# Reading a Mixed Surface: Designing a Minibinder for a SUKH-3 Protein

The target is a SUKH-3 domain-containing protein from *Streptomyces*, and the site explored here poses a mixed chemical problem. Greasy and aromatic side chains sit beside acidic ones, with a histidine, an asparagine and two prolines between them. A binder has to cover the greasy parts without stranding polar groups or crowding like charges together. The binder is an 87-residue minibinder that meets this surface largely with neighboring strands.

The target's sequence: MDISPEAQQILSASGWTPESFDEKLAEELVGQLHKAQRRRREAATHAFPEAIRALATYGGIAVPARGPGDTAYRDGFTLTPVDGLTSETALQELRQLTVDEEYFFPIGAIPDIHGKLLISDHGKVVMYGPNGYFLVGNSMNEALNNLIAGVEPGEFF

The starting binder's sequence: SIRIDLREDARLYRYGNQRMYAVEYRSRDVDISIFVISDPERIRIHLYDNDDPDREEQLEFPVIPGQTEYRFDVRFLGVPFLIILRR

The predicted pose of the binder on its target:
């Protein structure tokens, strides 16, 4: 799925371009997460290719809240893994909820609702927060389109 | 007690038949996020210390048939809240 025109406009305000791809930044962002996990004495989450690609393309972006959207409020979000720091227990629970036992990697957060954004090794993006687990998109691009337009998240499983 | 009337003081999020009410209480000493999640079967109250991501509390209450107003006395980080929910 392609990035929508609205999402492209919003992402561009953060310095993003369609050609953006920065593997070194992705490695730095993963390293920040692993350092935080080490301080909590938790295992380092494996940075599978889908996570690396998402972070190389979109890592470090922050989008401010923009009020009511299509079907949901357009909360602000960040695409920085350490902001989505998720316990080993919660990551295991997420994996067990999927039919194919997908692995998840933290990629960001929705701070105002204490939401964490995670990507699976199948490319799905999930929100984990106080009210449960929700599907934001079946791909990183779909998730960004939905977050930016203000689309109600779906059932995860 | 700090009175929180969710109808007046919270931002409402709808996810199907679930309502999540979000409110923040900030004083000189604390910064607390409160989420009240109301669905047909139960009411959950989730409290976060915004200054310490490891400090949180989850409470769960049954939905009582016919009851439209709920009043919860909840203490977190030494702060006594009276939380009022109308279903």
């Amino acid at each position: 799925m392609d990035i929508s025109p609205e999402a492209q406009q919003i992402l561009s305000a953060s310095g993003w371009t369609p050609e953006s791809f920065d593997e070194k930044l992705a490695e730095e962002l993963v390293g920040q997460l692993h350092k935080a996990q080490r301080r909590r004495r938790e295992a380092a989450t494996h940075a599978f290719p889908e996570a690396i690609r998402a972070l190389a393309t979109y890592g470090g972006i922050a989008v401010p809240a923009r009020g009511p959207g299509d079907t949901a409020y357009r909360d602000g979000f960040t695409l920085t893994p350490v902001d989505g720091l998720t316990s080993e227990t919660a990551l295991q629970e997420l994996r067990q909820l999927t039919v194919d036992e997908e692995y998840f990697f933290p990629i960001g957060a929705i701070p105002d609702i204490h939401g964490k954004l995670l990507i699976s090794d199948h490319g799905k993006v999930v929100m984990y927060g106080p009210n449960g687990y929700f599907l934001v998109g079946n791909s990183m691009n779909e998730a960004l389109n939905n977050l930016i337009a203000g689309v109600e998240p779906g059932e995860f499983f | 007690s700090i009175r929180i009337d969710l109808r007046e003081d919270a931002r409402l999020y709808r996810y199907g038949n679930q309502r999540m009410y979000a409110v923040e209480y900030r004083s000189r000493d604390v910064d607390i996020s409160i989420f009240v999640i109301s669905d047909p079967e139960r009411i959950r109250i989730h409290l976060y210390d915004n200054d310490d991501p490891d400090r949180e509390e989850q409470l769960e209450f049954p939905v009582i048939p016919g009851q439209t107003e709920y009043r919860f006395d909840v203490r977190f980080l030494g702060v006594p809240f009276l939380i009022i929910l109308r279903r």

On the target, Met127 and Phe134 lie in strands, Arg40 in a helix, and Tyr73, Asp75, Asp112, Ile113, His114, Pro130, Asn131, Glu152 and Pro153 in loops. Structures and outcomes alike were computed, not measured: models of each interface were generated, and binding effects were predicted by scoring them.

## Step 1: Leu59 and Thr68

The first substitutions were phenylalanine in place of Leu59, in strand 6, and arginine in place of Thr68, in a loop. Neither original residue had a steady contact with the target. The binder bearing this pair was predicted to underperform the incumbent, which stayed in place. Neither new side chain reached the target. Elsewhere, the binder's Arg11 traded its hydrogen bond to the target's Tyr73 for a salt bridge with Asp75. The contacts do not explain the loss.

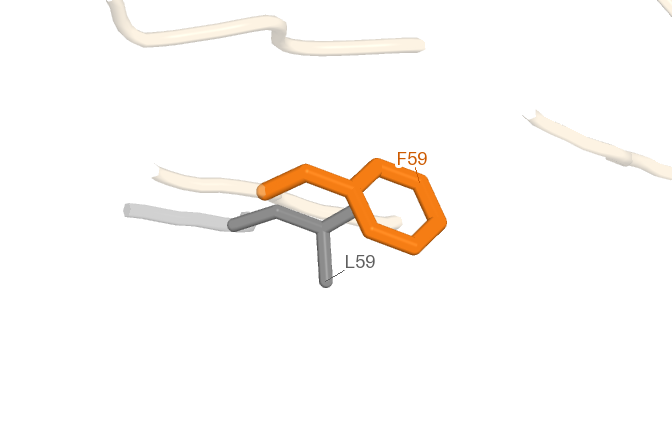
Phenylalanine in place of Leu59 (orange, with the old side chain in gray); no target residue, which would be blue, is close enough to be drawn. The close-ups each come from a single predicted structure, whose polar contacts are dashed; the text counts only contacts that most of the models share.

## Step 2: Gly16, Gln18 and Arg44

This step put asparagine in place of Gly16, threonine in place of Gln18 and glutamine in place of Arg44. Gly16, in a loop, made a backbone hydrogen bond to the target's Glu152. Gln18, in strand 3, hydrogen-bonded to Asn131, including its backbone, while Arg44, in strand 5, only grazed Pro130 and Asn131. Entry for this triple variant. Predicted verdict: impaired binder, so the incumbent remained. Asn16 kept the backbone bond, but Thr18 and Gln44 had no steady contact. Threonine's shorter side chain probably could not replace glutamine's reach, though the shared step leaves the blame unassigned.

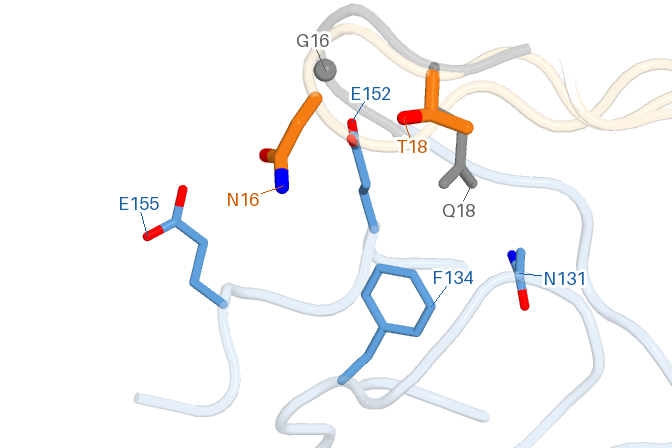
Asparagine in place of Gly16 and threonine in place of Gln18, near the target's Asn131, Phe134, Glu152 and Glu155.

## Step 3: Tyr48

Methionine in place of Tyr48 was tested alone. The tyrosine, in strand 5, lay against the target's His114 and Pro130. What happens to binding with this substitution, by prediction, is that it goes down, and the incumbent was retained. Met48 still met His114 but lost Pro130. Arg11 also lost its hydrogen bond to Tyr73, and Tyr15 its contact with Asn131. A likely reason is that methionine lacks the flat aromatic ring that suits a proline.

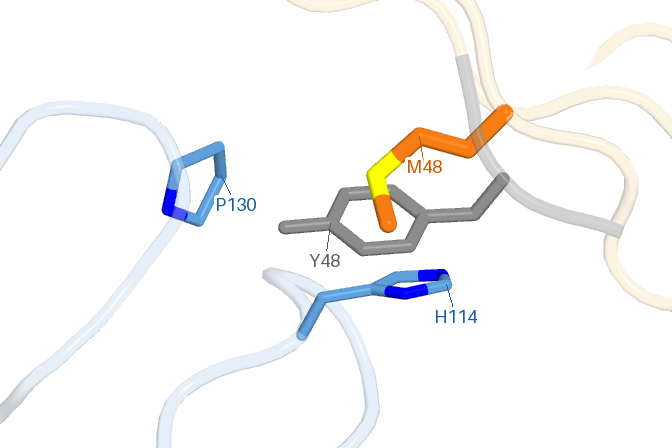
Methionine in place of Tyr48, beside the target's His114 and Pro130.

## Step 4: Arg11 and Met20

Here lysine took the place of Arg11 and alanine the place of Met20. Arg11, in strand 2, hydrogen-bonded to the target's Tyr73 and lay against it; Met20, in strand 3, covered Ile113 and Asn131. Against the incumbent, this pair likely loses on binding, and by a wide predicted margin, so nothing was carried forward. The model gave no placement reliable enough to read contacts from. Alanine's much smaller side chain would be expected to cover less of Ile113, but the lysine may have contributed too.

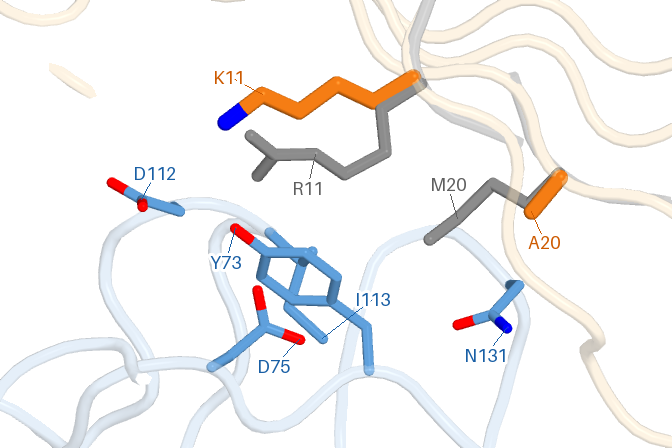
Lysine in place of Arg11 and alanine in place of Met20, laid onto the earlier design's pose, with the target's Tyr73, Asp75, Asp112, Ile113 and Asn131.

## Step 5: Glu8

Arginine in place of Glu8 was a single substitution in a loop, where the glutamate had no steady contact with the target. Scoring it suggested better binding to the target, and this variant became the incumbent. Arg8 made no steady contact either, so the gain did not come from a new direct interaction. Since the target carries more acidic than basic residues, swapping a negative charge for a positive one may have helped at longer range.

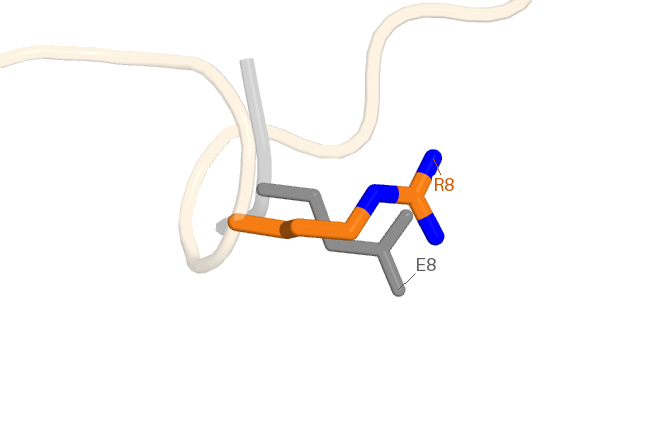
Arginine in place of Glu8; no target residue is close enough to be drawn.

## Step 6: Tyr15, Phe35 and Thr68

Three substitutions came together: arginine in place of Tyr15, tyrosine in place of Phe35 and, again, arginine in place of Thr68. Tyr15, in strand 2, touched the target's Asn131, Phe134 and Pro153. Phe35, in strand 4, covered Ile113, His114 and Pro130, while Thr68 touched nothing steadily. The binder bearing all three was predicted to underperform the incumbent badly, and it was dropped. Arg15 lost Asn131, whereas Tyr35 kept its neighbors and added hydrogen bonds to His114 and the backbone of Asp112. Arg68 made no steady contact. A charged side chain may fit poorly beside Phe134, but this step cannot isolate that effect.

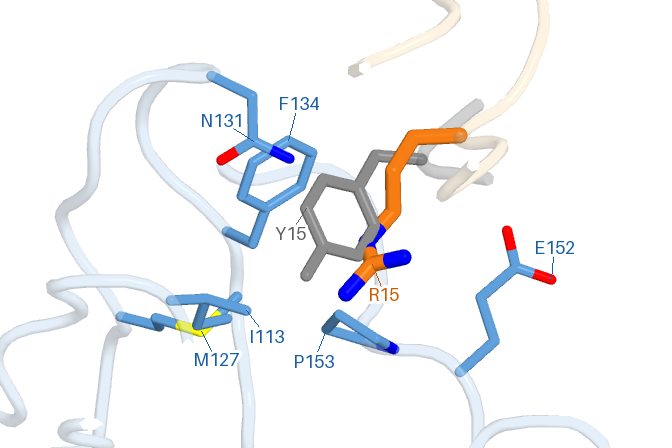
Arginine in place of Tyr15, near the target's Ile113, Met127, Asn131, Phe134, Glu152 and Pro153.

## Step 7: Tyr15, Asn50 and Asp54

Next came methionine in place of Tyr15, leucine in place of Asn50 and asparagine in place of Asp54. Tyr15 held the contacts described in the previous step. In loops, Asn50 hydrogen-bonded to the target's His114 and Asp54 formed a salt bridge with Arg40. Entry for this variant. Predicted verdict: severely impaired binder, with the incumbent unchanged. The interface was not modelled dependably enough to list new contacts. Leucine cannot make a side-chain hydrogen bond and asparagine carries no charge, so both polar links were probably weakened.

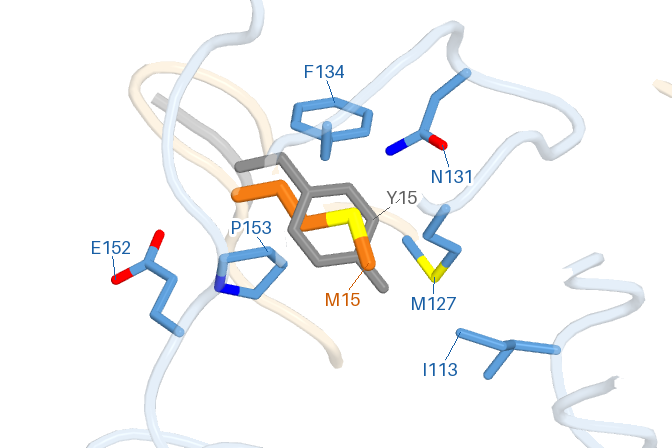
Methionine in place of Tyr15, near the target's Ile113, Met127, Asn131, Phe134, Glu152 and Pro153.

## Step 8: Ile37

Threonine in place of Ile37 was tried by itself. The isoleucine, in strand 4, lay against the target's Pro130 and Asn131. What happens to binding with this substitution is that it goes down sharply, according to the prediction, and the incumbent held. No trustworthy arrangement emerged for the variant. Threonine is smaller and more polar than isoleucine, which probably made it a weaker partner for Pro130.

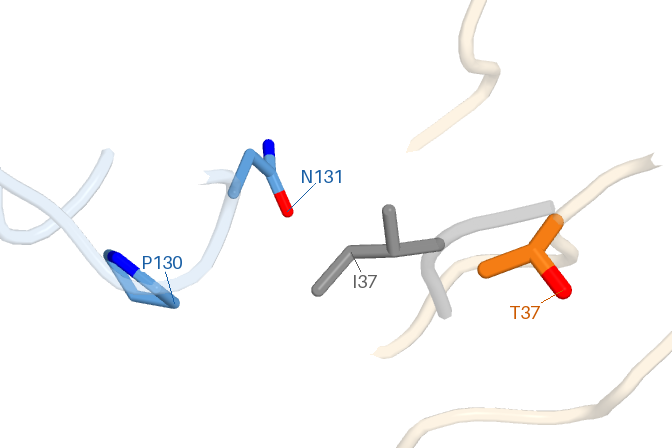
Threonine in place of Ile37, beside the target's Pro130 and Asn131.

## Step 9: Tyr15, Gln18 and Ile37

This combination placed isoleucine at Tyr15, serine at Gln18 and histidine at Ile37. The originals covered Asn131, Phe134 and Pro153 (Tyr15), hydrogen-bonded to Asn131 and its backbone (Gln18), and lay against Pro130 and Asn131 (Ile37). Against the incumbent, the trio likely loses on binding, again by a large predicted margin, and was set aside. With no dependable model, its new contacts stayed unknown. Losing an aromatic ring, a long polar side chain and a greasy one at once offers several plausible causes, none separable.

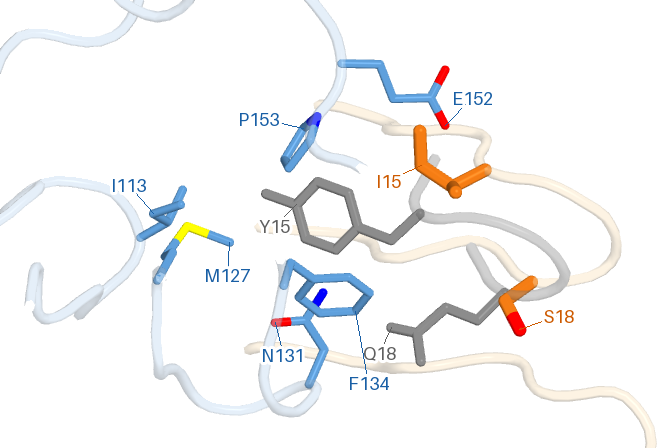
Isoleucine in place of Tyr15 and serine in place of Gln18, laid onto the earlier design's pose, with the target's Ile113, Met127, Asn131, Phe134, Glu152 and Pro153.

## Step 10: Val23 and Ile64

Isoleucine replaced Val23, in strand 3, and leucine replaced Ile64, in a loop. Neither original had a steady contact with the target. Scoring the pair suggested essentially unchanged binding to the target, and the incumbent was kept. The new residues made no steady contact either. Both substitutions exchanged one greasy side chain for another of similar character, which fits the flat result.

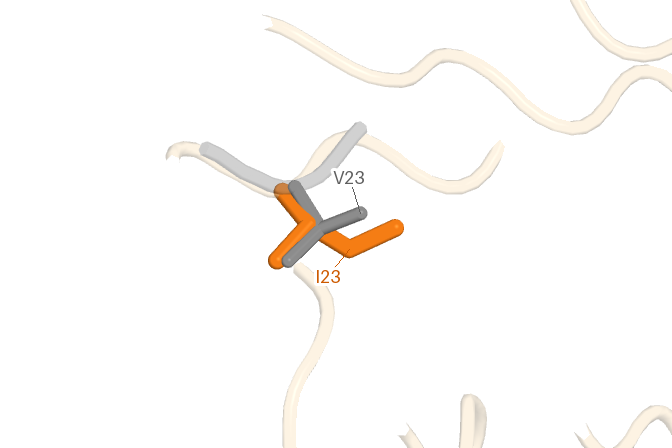
Isoleucine in place of Val23; no target residue is close enough to be drawn.

## Step 11: Arg14, Met20 and Phe35

Valine took the place of Arg14, leucine that of Met20 and methionine that of Phe35. Arg14, in strand 2, only brushed the target's Glu152, while Met20 covered Ile113 and Asn131, and Phe35 covered Ile113, His114 and Pro130. The binder bearing these substitutions was predicted to fall far short of the incumbent, which survived. Leu20 lost Ile113, yet Met35 kept all of Phe35's neighbors. Arg11 gained a salt bridge with Asp112 and Tyr13 a contact with Tyr73, while Tyr15 lost Asn131. The loss of aromatic character at position 35 may have mattered, but the contacts do not settle it.

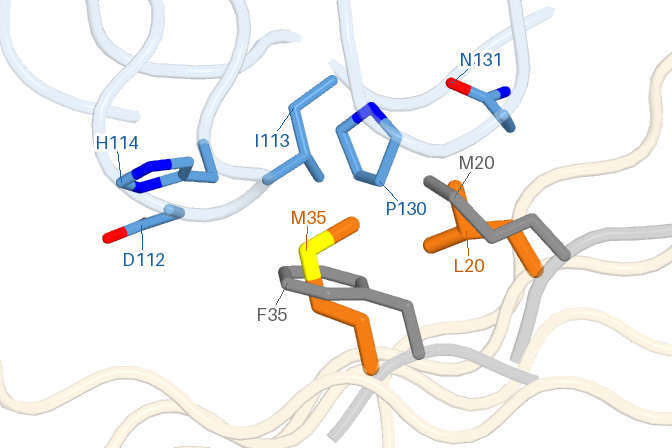
Methionine in place of Phe35 and leucine in place of Met20, near the target's Asp112, Ile113, His114, Pro130 and Asn131.

## Step 12: Arg11, Gln18 and Phe35

Isoleucine replaced Arg11, lysine replaced Gln18 and arginine replaced Phe35. Before the change, Arg11 bonded to and lay against the target's Tyr73, Gln18 hydrogen-bonded to Asn131, and Phe35 covered Ile113, His114 and Pro130. Entry for this variant. Predicted verdict: heavily impaired binder, and no change of incumbent. The modelled interface was too uncertain to interpret. A charged arginine would be expected to sit poorly against Ile113, though the other two substitutions could also have done harm.

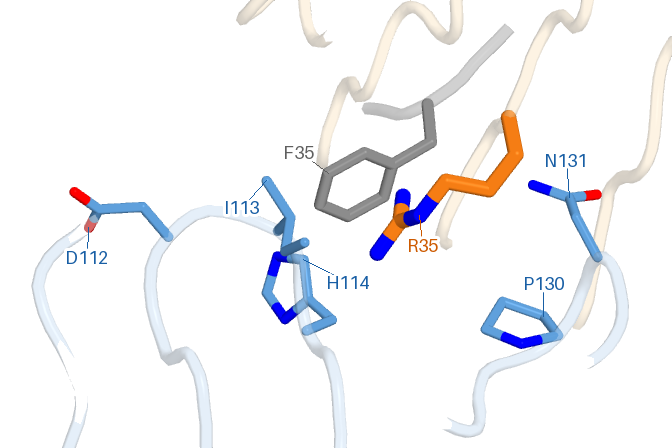
Arginine in place of Phe35, near the target's Asp112, Ile113, His114, Pro130 and Asn131.

## Step 13: Glu24 and Asp51

Two acidic residues became arginines: Glu24, in strand 3, and Asp51, in a loop. Neither had a steady contact with the target. What happens to binding with this pair is that it goes up, by prediction, and the variant became the new incumbent. Arg24 lightly touched Asp112, while Arg51 stayed clear of the target. Removing negative charge near an acidic surface is a plausible reason, though the two contributions were not separated.

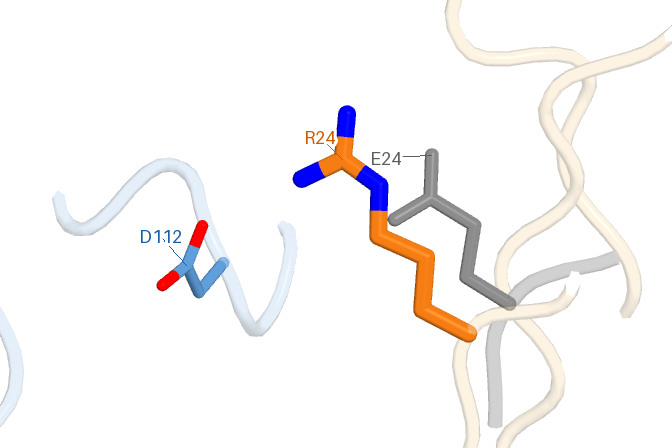
Arginine in place of Glu24, near the target's Asp112.

## Step 14: His46, Arg71 and Arg75

Lysine replaced His46, in strand 5, while glutamate replaced Arg71 and serine replaced Arg75, both in strand 7. His46 lay against the target's Pro130; the two arginines had no steady contact. Against the incumbent, this trio likely loses on binding, with a large predicted drop, and it was not carried forward. No convincing placement was available to show why. The strand 7 changes removed positive charge, which may have worked against an acidic target.

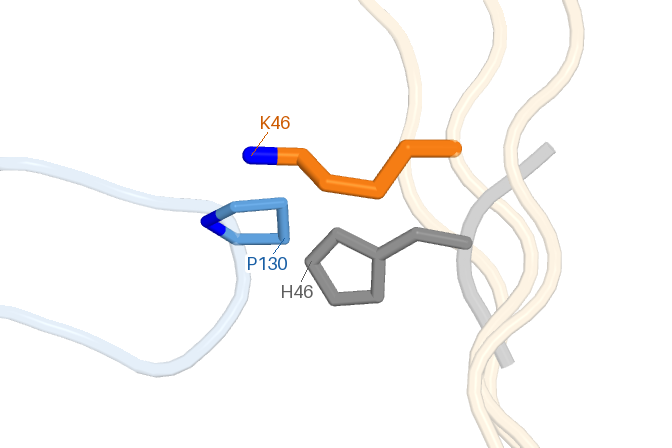
Lysine in place of His46, beside the target's Pro130.

## Step 15: His46, Gln58 and Leu59

Lysine in place of His46 returned, now with threonine in place of Gln58 and phenylalanine in place of Leu59, both in strand 6. His46 still lay against Pro130, and the other two touched nothing steadily. Scoring this combination suggested better binding to the target, and it became the incumbent. Lys46 kept Pro130 and added a hydrogen bond to its backbone; Thr58 and Phe59 made no steady contact. That bond may have helped, but the strand 6 changes cannot be ruled out.

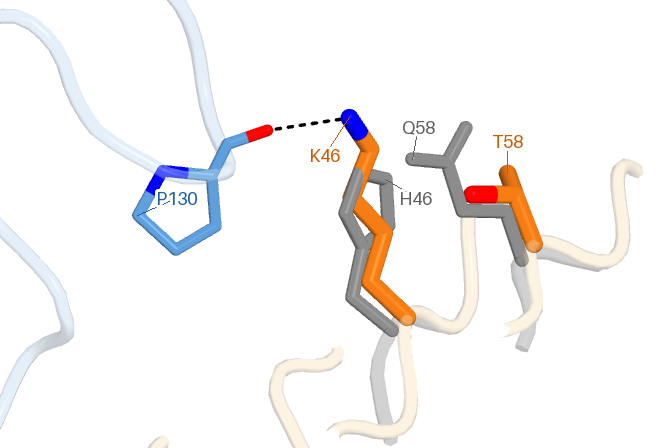
Lysine in place of His46 and threonine in place of Gln58, with the target's Pro130.

## Step 16: Tyr15, Asn50 and Asp54

Phenylalanine replaced Tyr15, tyrosine replaced Asn50 and phenylalanine replaced Asp54. Tyr15 covered Asn131, Phe134 and Pro153, Asn50 hydrogen-bonded to His114, and Asp54 now only grazed Arg40. The binder bearing this trio was predicted to underperform the incumbent, which kept its place. Phe15 held its neighbors and added Met127, and Phe54 covered Arg40, Leu85, Thr86 and Ser87. Tyr50, however, lost the bond to His114 and merely brushed Pro111, although the binder's Pro53 now met His114. Greater greasy coverage evidently did not guarantee a better prediction; the lost polar link is one possible reason.

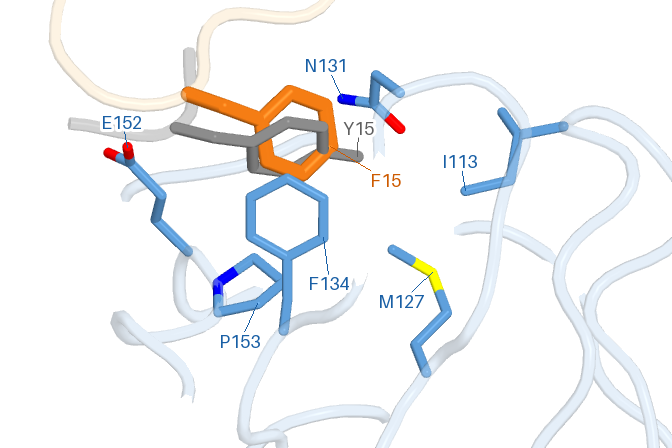
Phenylalanine in place of Tyr15, near the target's Ile113, Met127, Asn131, Phe134, Glu152 and Pro153.

## Step 17: Arg11, Ile37 and Lys46

Valine replaced Arg11, asparagine replaced Ile37 and methionine replaced Lys46. Arg11 lay against Tyr73, Ile37 against Pro130 and Asn131, and Lys46 against Pro130 with a hydrogen bond to its backbone. Entry for this variant. Predicted verdict: greatly impaired binder, leaving the incumbent standing. Val11 kept Tyr73 and Met46 kept Pro130, but the lysine's bond was gone and Asn37 only skimmed Asn131. Gln18 also lost its contacts with Asn131. Polar asparagine was probably a poor stand-in for isoleucine beside Pro130, though the effects remain entangled.

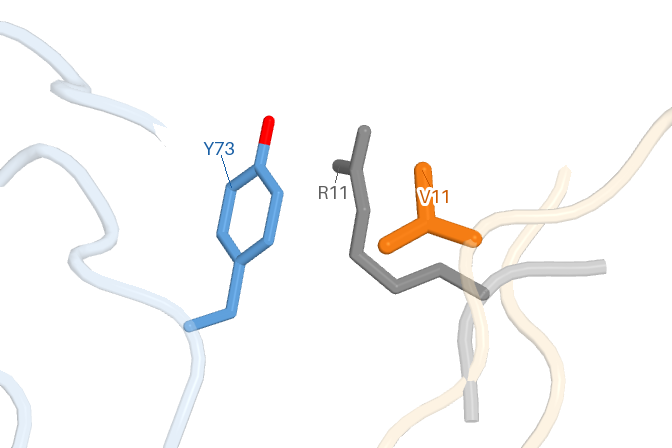
Valine in place of Arg11, beside the target's Tyr73.

## The best design

The best design overall was the one from step 15, predicted to bind far better than the starting binder. It carried arginine at positions 8, 24 and 51, lysine at 46, threonine at 58 and phenylalanine at 59.

The final binder's sequence: SIRIDLRRDARLYRYGNQRMYAVRYRSRDVDISIFVISDPERIRIKLYDNRDPDREETFEFPVIPGQTEYRFDVRFLGVPFLIILRR

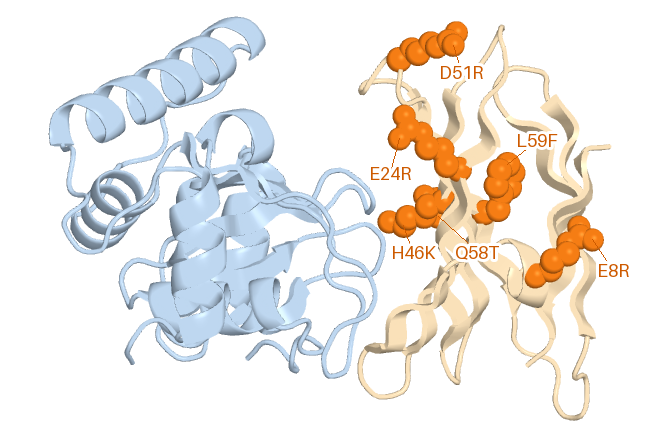
The whole final complex, with the target in pale blue, the binder in pale orange and the side chains that differ from the start as orange spheres.

## What this target wants from a binder

The clearest lessons came from single substitutions. The predictions favored a greasy isoleucine at position 37, against Pro130 and Asn131, and an aromatic tyrosine at 48, against His114 and Pro130. Arginine in place of Glu8 was also favored without touching the target.

Other positions carried the interface, but their evidence came from combinations. The predictions favored keeping tyrosine at 15, phenylalanine at 35 and methionine at 20 for the greasy patches, and arginine at 11 beside Tyr73. They also favored keeping glutamine at 18 for Asn131 and asparagine at 50 for His114. Every replacement tried at these positions appeared in a losing variant, but never alone. Tyr13, which reached Asp75 and Ile113, was never changed. Gly16 used its backbone to reach Glu152, a bond that survived asparagine.

Lysine at 46 looked promising beside Pro130, but it both won and lost depending on its companions. Around the edge, trading acidic residues for arginine was favored at 8 and, as a pair, at 24 and 51. That was no license to add positive charge anywhere: arginine at 68 appeared only in losing combinations. The predictions advise against small or polar residues at 37, and urge caution with charged ones at 15 and 35.